The starting design is a 78-residue minibinder that lies against a bacterial TerB family tellurite resistance protein, with its first helix forming most of the interface. The target sequence shown may be a single domain of that protein. All structures and binding outcomes described here are computed rather than measured.

Target sequence: MDKFQAIFEILYFMAAVDGDVDPREIDVINTFLDANYGNVNFDAREVAASLMTLTADGMVEELTRAAIAFKNSSTAKDRTTVLDFALQLIAADGRITESERKLFLILGSLWNIDMPSYLASKGL

Starting design: SELEKLLGKLRRQLAKLKVYRMNAVQSYSMLTERAKEEGDEEKAEKYYEKMKEKYEEYTELIEEKAKEVEEVVEELNQ

Predicted structure:
């Protein structure tokens, strides 16, 4: 899996865990990737459409695959940058849902990050 | 109450729009700067104009959502 598609899938799942994602949020995610990583080699709308067809088990499997792919192709700073951006989008009002918190905990487990401490440092 | 649930939803939507505006400005500013460093002034101008377009687009949406929030707050205070 392409490194930048992995980031997009992680951010998409974080944004979509409680329902459909706003198309404007997809645009923001894609622009963030362009600005930080340059020209990306995937169609974000086509990927999002494919992810929308997954079952709950399929979503967990795909998130896990994307998280591992990004861990294997990134630095710890890269992963923190992605987490910080994810929190800006998800916790815009200073809160996260229980479902969103669980996804952060899964990422923490896969990336060896003390996620409870990270979230607490952000007031969450 | 129904109004309190609606207010919560509208406030979350308002907060998200402000984040979208902030991230769009930041991202297009980075792209503008990169194009200038590459010596591509035409590309830099395109990104700068896109930044302004997105700022105005989100500002309008923010103002509309803020008005919706105010209307619900007024209903709750009656």
């Amino acid at each position: 899996m392409d490194k930048f598609q992995a980031i997009f899938e992680i951010l998409y799942f974080m944004a979509a865990v409680d329902g459909d994602v706003d198309p404007r949020e997809i645009d923001v995610i894609n622009t963030f990737l362009d600005a930080n990583y340059g020209n990306v080699n995937f169609d974000a709308r086509e990927v999002a459409a494919s992810l929308m067809t997954l079952t709950a088990d399929g979503m967990v499997e795909e998130l896990t695959r994307a998280a591992i792919a990004f861990k294997n192709s990134s630095t710890a700073k890269d992963r923190t940058t992605v987490l910080d951006f994810a929190l800006q989008l998800i916790a815009a009002d200073g809160r996260i849902t229980e479902s969103e918190r669980k996804l952060f905990l899964i990422l923490g487990s896969l990336w060896n990050i003390d996620m409870p401490s990270y979230l607490a440092s952000k007031g969450l | 109450s129904e109004l309190e649930k609606l207010l919560g939803k509208l406030r979350r939507q308002l907060a998200k729009l402000k984040v979208y505006r902030m991230n769009a400005v930041q991202s297009y500013s980075m792209l503008t700067e990169r194009a200038k460093e590459e010596g591509d002034e035409e590309k830099a101008e395109k990104y700068y104009e896109k930044m302004k377009e997105k700022y105005e687009e989100y500002t309008e949406l923010i103002e509309e959502k803020a008005k919706e929030v105010e209307e619900v707050v007024e209903e709750l205070n009656q």

At one end of the interface, binder Arg12 forms salt bridges with target Asp93 and Glu100 and a hydrogen bond to the Ile90 backbone. Binder Ala15 rests on a target loop, and binder Lys16 links target Glu25 to the Leu89 backbone. In the middle, binder Val19, Tyr20 and Asn23 cover a largely helical target surface that includes Val28, Phe85, Gln88 and Leu89. Farther along, binder Ser27 and Tyr28 meet target Thr31, while binder Met30, Leu31 and Arg34 gather around target Ala35. From the binder's second helix, Lys54 pairs with target Asp27, and Tyr58 and Leu61 lie against target Arg24. This design is the first baseline, and a variant replaces the baseline only when predicted to bind better.

## Variant 1: A15L

A15L, in the first helix, is strongly disfavored by the calculation. Binder Ala15 sits against the target loop residues Ala92 and Asp93, and with leucine in its place the binder cannot be positioned reliably. The likely reason is that a space suited to a methyl group cannot take a larger, branched side chain. Ala15 is retained.

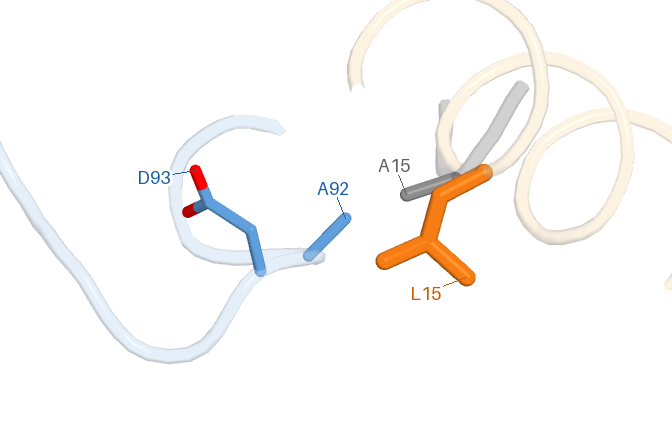
A15L beside target Ala92 and Asp93, with the old side chain in gray, the new one in orange and target residues in blue. Dashes in these pictures mark polar contacts in a single prediction; only those that persist from model to model count as bonds in the text.

## Variant 2: R12N and Y20L

With R12N and Y20L, both in the first helix, the design is predicted to bind worse. Binder Asn12 still touches target Asp93 but, being short and neutral, makes neither arginine's salt bridges nor its backbone hydrogen bond. Binder Leu20 stays against target Glu25 and Val28, yet loses tyrosine's hydrogen bond to Glu25 and its reach to Arg24 and Leu89. Either loss could be responsible, and neither edit is kept.

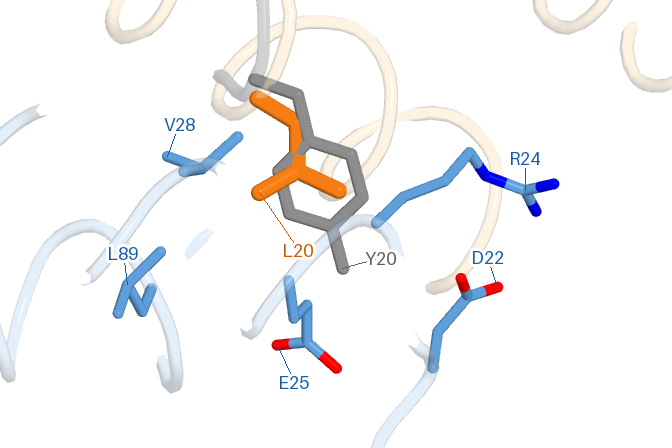
Y20L with target Asp22, Arg24, Glu25, Val28 and Leu89.

## Variant 3: K16R

The calculation disfavors K16R. Binder Lys16 pairs with target Glu25 and hydrogen-bonds to the Leu89 backbone, whereas arginine turns to target Glu100 and the Ile90 backbone. A new salt bridge between binder Glu57 and target Arg24 accompanies the loss of binder Tyr20's contact with that arginine. Positive charge alone appears insufficient at position 16, where lysine's length may better match the original partners. The baseline stands.

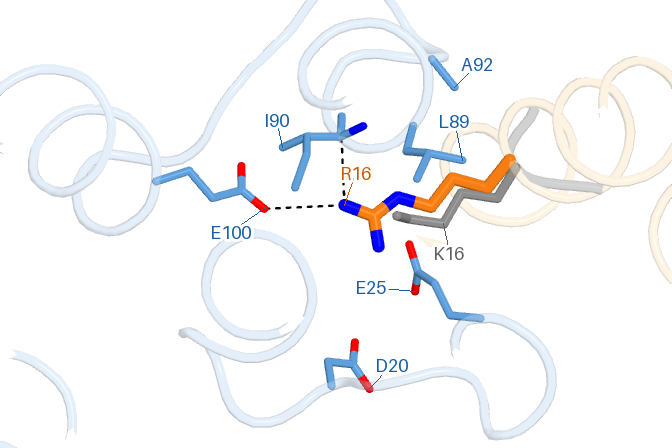
K16R among target Asp20, Glu25, Leu89, Ile90, Ala92 and Glu100.

## Variant 4: R12Y and K54L

Combining R12Y with the second-helix edit K54L gives worse predicted binding. Binder Tyr12 preserves the hydrogen bond to the target's Ile90 backbone and the contact with Asp93, but has no charge for salt bridges. Binder Leu54 gives up the pairing with target Asp27 and finds no lasting replacement. Both edits remove positive charge facing acidic residues, a plausible cost that cannot be divided between them. Both are dropped.

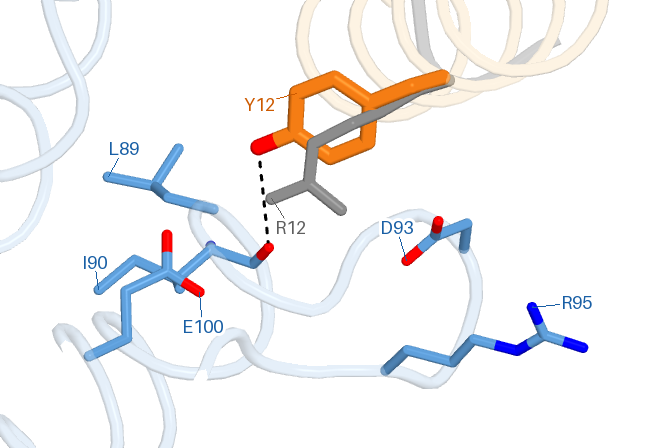
R12Y near target Leu89, Ile90, Asp93, Arg95 and Glu100.

## Variant 5: L31A and Y58F

The variant carrying L31A and Y58F is predicted to bind far worse. Binder Ala31 still meets target Ala35, while Phe58, on the binder's second helix, shifts from target Arg24 to Val28. Some contacts form elsewhere, but binder Ala15 leaves the target loop and binder Arg12 loses its salt bridge to target Asp93. These distant changes suggest that the whole binder settles differently, though neither edit can be singled out. The baseline is unchanged.

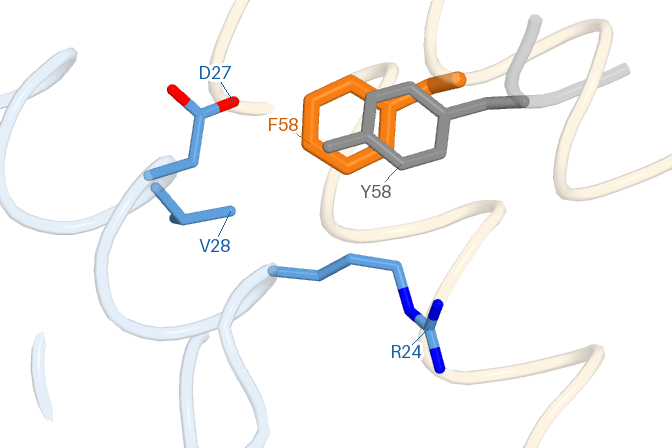
Y58F with target Arg24, Asp27 and Val28.

## Variant 6: N23L

N23L, midway along the first helix, leaves predicted binding about the same. Binder Asn23 lies on target Phe85 and hydrogen-bonds to Gln88. Leucine exchanges that bond for packing across target Val28, Phe85 and Gln88, while binder Val19 loses touch with target Gln88 and Leu89. The gains and losses seem to cancel, and the edit is not adopted.

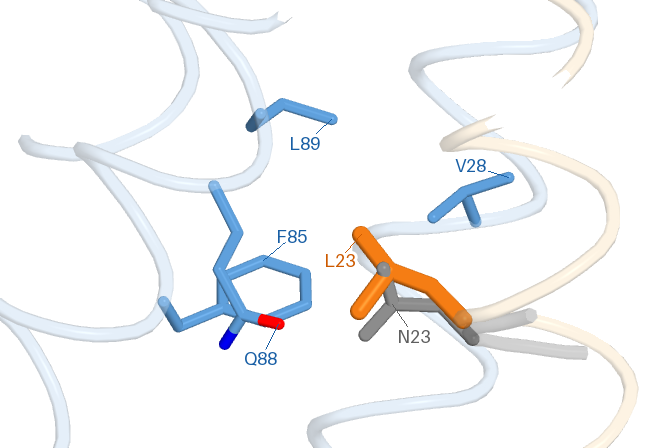
N23L facing target Val28, Phe85, Gln88 and Leu89.

## Variant 7: R12K and E63K

Together, R12K and E63K are favored by the calculation. Binder Lys12 keeps the salt bridge with target Asp93 and the hydrogen bond to the Ile90 backbone, and trades the Glu100 salt bridge for a hydrogen bond to the Arg95 backbone. Its compact ammonium group may fit well among these oxygens. Position 63, on the binder's second helix, has no persistent target contact before or after, although reversing its charge could complement the acidic site from a distance. The contributions are not separated, and both edits enter the baseline.

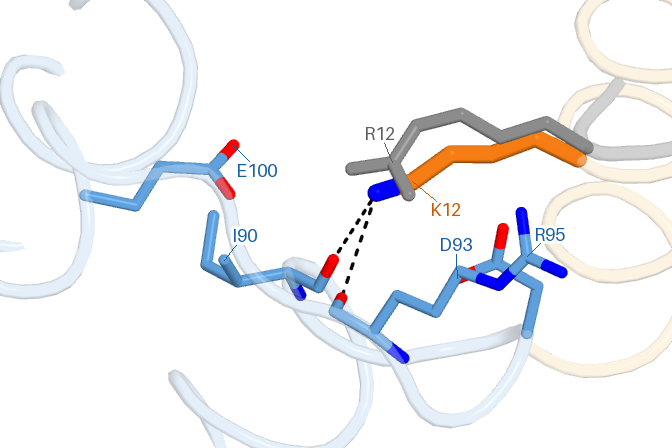
R12K with target Ile90, Asp93, Arg95 and Glu100.

## Variant 8: Y28F and Y47H

The calculation shows no clear preference between the new baseline and a variant with Y28F and Y47H. Binder Phe28 rests on target Thr31 as tyrosine does, suggesting that the hydroxyl matters little. On the second helix, binder Tyr47 only grazes target Asp34, and histidine there makes no lasting contact. Neither edit is carried forward.

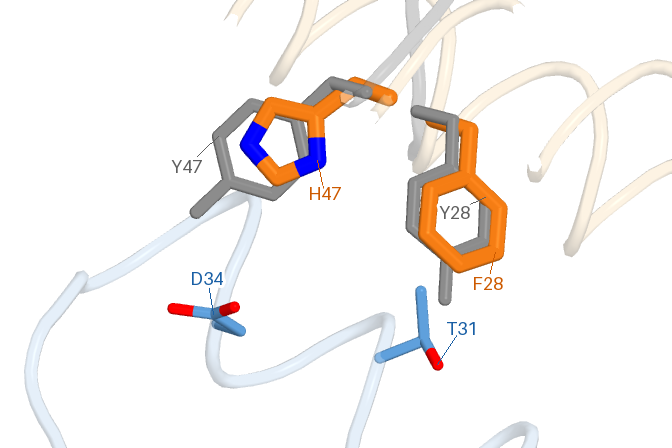
Y28F and Y47H alongside target Thr31 and Asp34.

## Variant 9: L31I

L31I is predicted to bind worse than the baseline. Either side chain at this first-helix position touches target Asp34 and Ala35, so the local contacts do not explain the result. Farther away, binder Lys16 loses its hydrogen bond to the target's Leu89 backbone, perhaps because isoleucine, which branches close to the main chain, shifts how the helix sits. Leu31 stays.

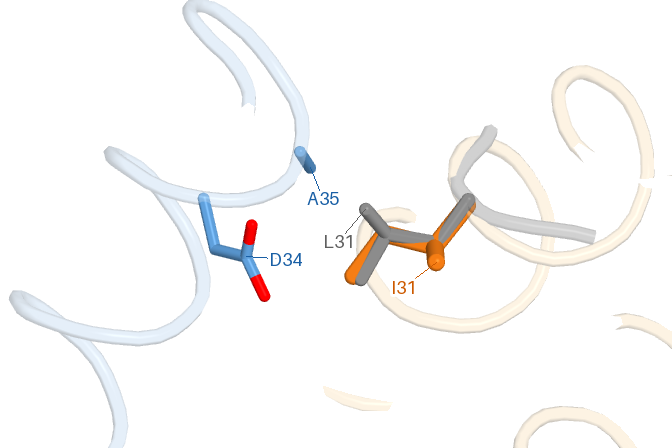
L31I next to target Asp34 and Ala35.

## Variant 10: M30E

Predicted binding worsens with M30E. Glutamate, like binder Met30, lies against target Ala35, and the unchanged contacts offer no explanation. One possibility is that a carboxylate sheds water against this nonpolar surface without gaining a charged partner, and nearby target Asp34 may also repel it. The baseline keeps methionine.

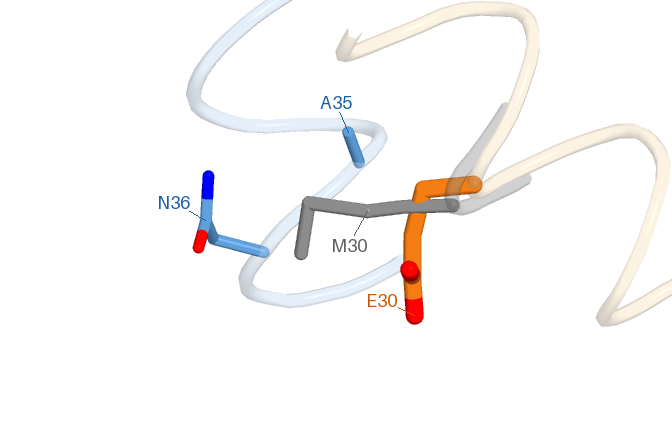
M30E with target Ala35 and Asn36.

## Variant 11: N23L

N23L, now made in the baseline containing R12K and E63K, is again neither favored nor disfavored by the calculation. Here binder Asn23 contacts only target Phe85, and leucine extends that contact to target Val28 and Leu89. Binder Lys16, however, loses its hydrogen bond to the target's Leu89 backbone, which may offset the added hydrophobic packing. Asn23 remains.

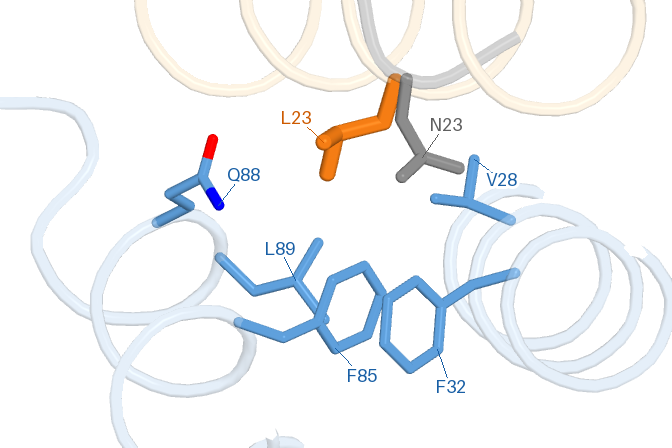
N23L among target Val28, Phe32, Phe85, Gln88 and Leu89.

## Variant 12: K12F

K12F is disfavored by the calculation. The phenyl ring still touches target Asp93, but cannot reproduce binder Lys12's salt bridge to it or the hydrogen bonds to the target backbone at Ile90 and Arg95. Because this edit is made alone, it supports the inference that position 12 needs a charged hydrogen-bond donor more than bulk. Lysine is retained.

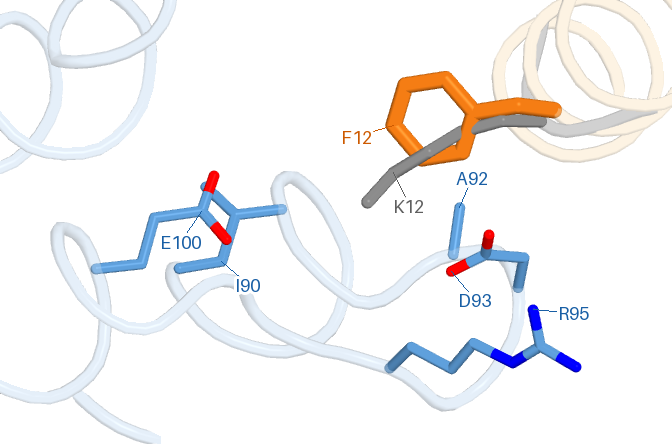
K12F beside target Ile90, Ala92, Asp93, Arg95 and Glu100.

## Variant 13: Y20W

With Y20W, the design is predicted to bind better. Binder Trp20 keeps tyrosine's packing against target Arg24, Glu25 and Val28 and reaches the loop residue Asp22, while giving up the Leu89 contact and the hydrogen bond to Glu25. The broader indole ring probably covers this surface more fully, including the aliphatic portions of its charged side chains. Y20W joins the baseline.

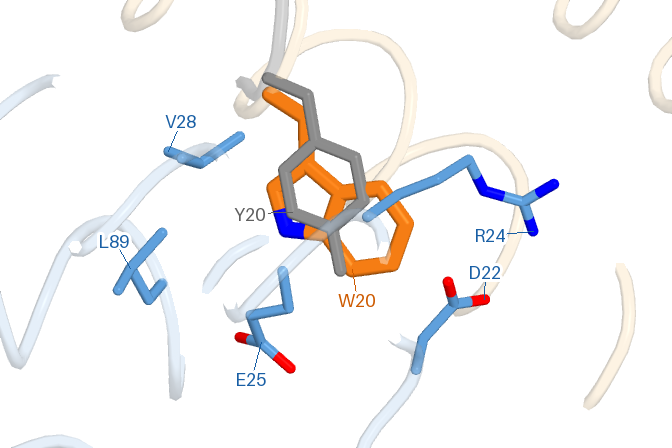
Y20W with target Asp22, Arg24, Glu25, Val28 and Leu89.

## Variant 14: W20N and M30H

The pair W20N and M30H is heavily disfavored by the calculation. Of the target residues that tryptophan covers, binder Asn20 reaches only Val28. Binder His30 retains target Ala35 but not Asn36, which methionine also touches in this baseline. Hydrogen bonds from binder Lys16 to the target's Leu89 backbone and from binder Asn23 to target Gln88 disappear as well. Removing the large ring is a plausible cause, but M30H may contribute. Both edits are discarded.

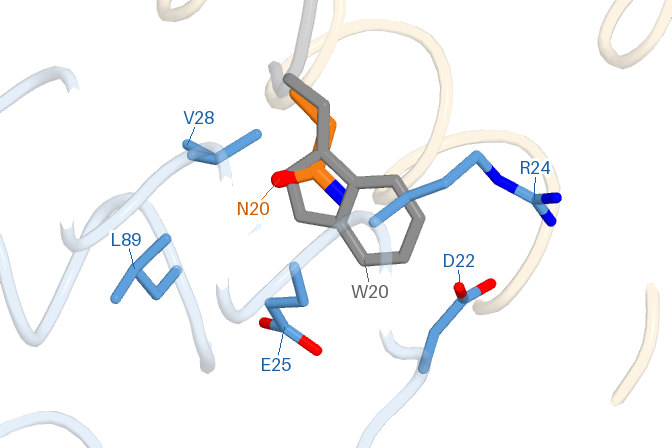
W20N near target Asp22, Arg24, Glu25, Val28 and Leu89.

## Variant 15: S27R and M30L

Introducing S27R and M30L makes predicted binding much worse. In the baseline, binder Ser27 sits against target Thr31, and binder Met30 against target Ala35 and Asn36. The variant yields no dependable bound arrangement, so its contacts are unknown. Arginine may be too large for the space serine occupies, although an effect of leucine cannot be excluded. The baseline holds.

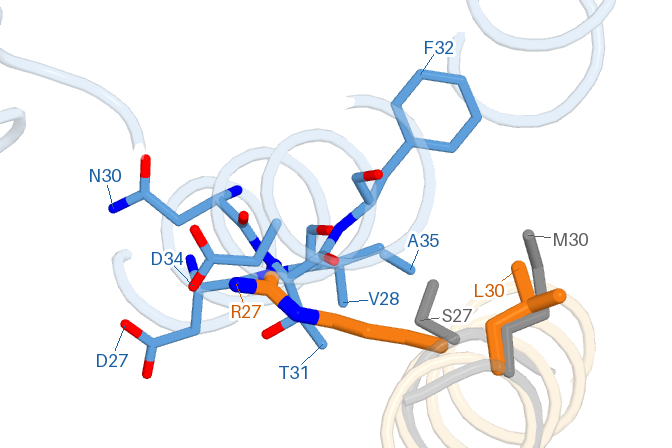
S27R and M30L, overlaid on the baseline's pose, with target Asp27, Val28, Asn30, Thr31, Phe32, Asp34 and Ala35.

## Variant 16: K16F and K54R

A design with K16F and K54R is predicted to bind far worse, and its placement on the target is uncertain. In the baseline, binder Lys16 pairs with target Glu25, bonds to the Leu89 backbone and touches Ala92, whereas binder Lys54 only brushes target Asp27. Phenylalanine can make none of those polar interactions, making K16F the likelier cause, though it is not tested alone. Neither edit is kept.

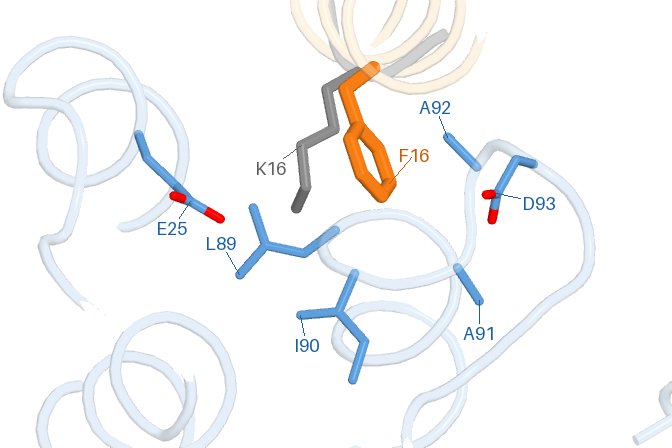
K16F with target Glu25, Leu89, Ile90, Ala91, Ala92 and Asp93.

## Variant 17: A24Q

The calculation favors A24Q. Binder Ala24, in the first helix, has no sustained contact with the target. Glutamine reaches across to hydrogen-bond with target Asp27 and Thr31 and to lie against Val28. It appears to fill unused space, offering an amide to the polar residues and methylene groups to the valine. The edit is carried forward.

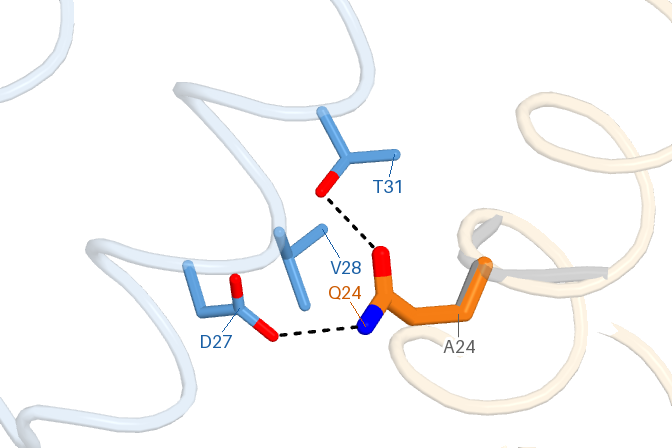
A24Q facing target Asp27, Val28 and Thr31.

## The final design

Variant 17 is the best design overall. It carries R12K, Y20W, A24Q and E63K, has a confidently modelled interface, and is predicted to bind far better than the starting design.

Final design: SELEKLLGKLRKQLAKLKVWRMNQVQSYSMLTERAKEEGDEEKAEKYYEKMKEKYEEYTELIKEKAKEVEEVVEELNQ

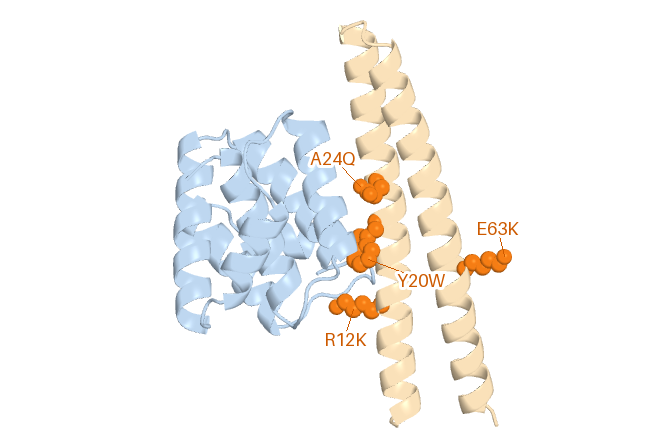
The whole final complex, with the target in pale blue, the binder in pale orange and side chains that differ from the start as orange spheres.

## What the target wants from a binder

The predictions favor a helix whose positions 12 to 34 carry most of the interface, supported from a second helix by Lys54 at target Asp27 and by Tyr58 and Leu61 at target Arg24. Near target Asp93 and Glu25, lysine is the preferred residue among those tried at binder positions 12 and 16, although Lys12 arrives together with E63K and retains only packing against target Asp93 in the final model. In the center, the calculation favors a broad aromatic ring at binder position 20 and a polar side chain with glutamine's reach at 24. Position 23 accepts asparagine or leucine, and position 28 appears to accept tyrosine or phenylalanine. Toward the ends of the interface, the favored design keeps small residues at binder positions 15 and 27, with methionine at 30 and leucine at 31 against target Ala35.

The predictions argue against bulk at binder position 15, uncharged residues at 12, arginine at 16, glutamate at 30 and isoleucine at 31. On the weaker evidence of paired edits, they also discourage an aromatic ring at 16, a smaller side chain at 20 and a large one at 27.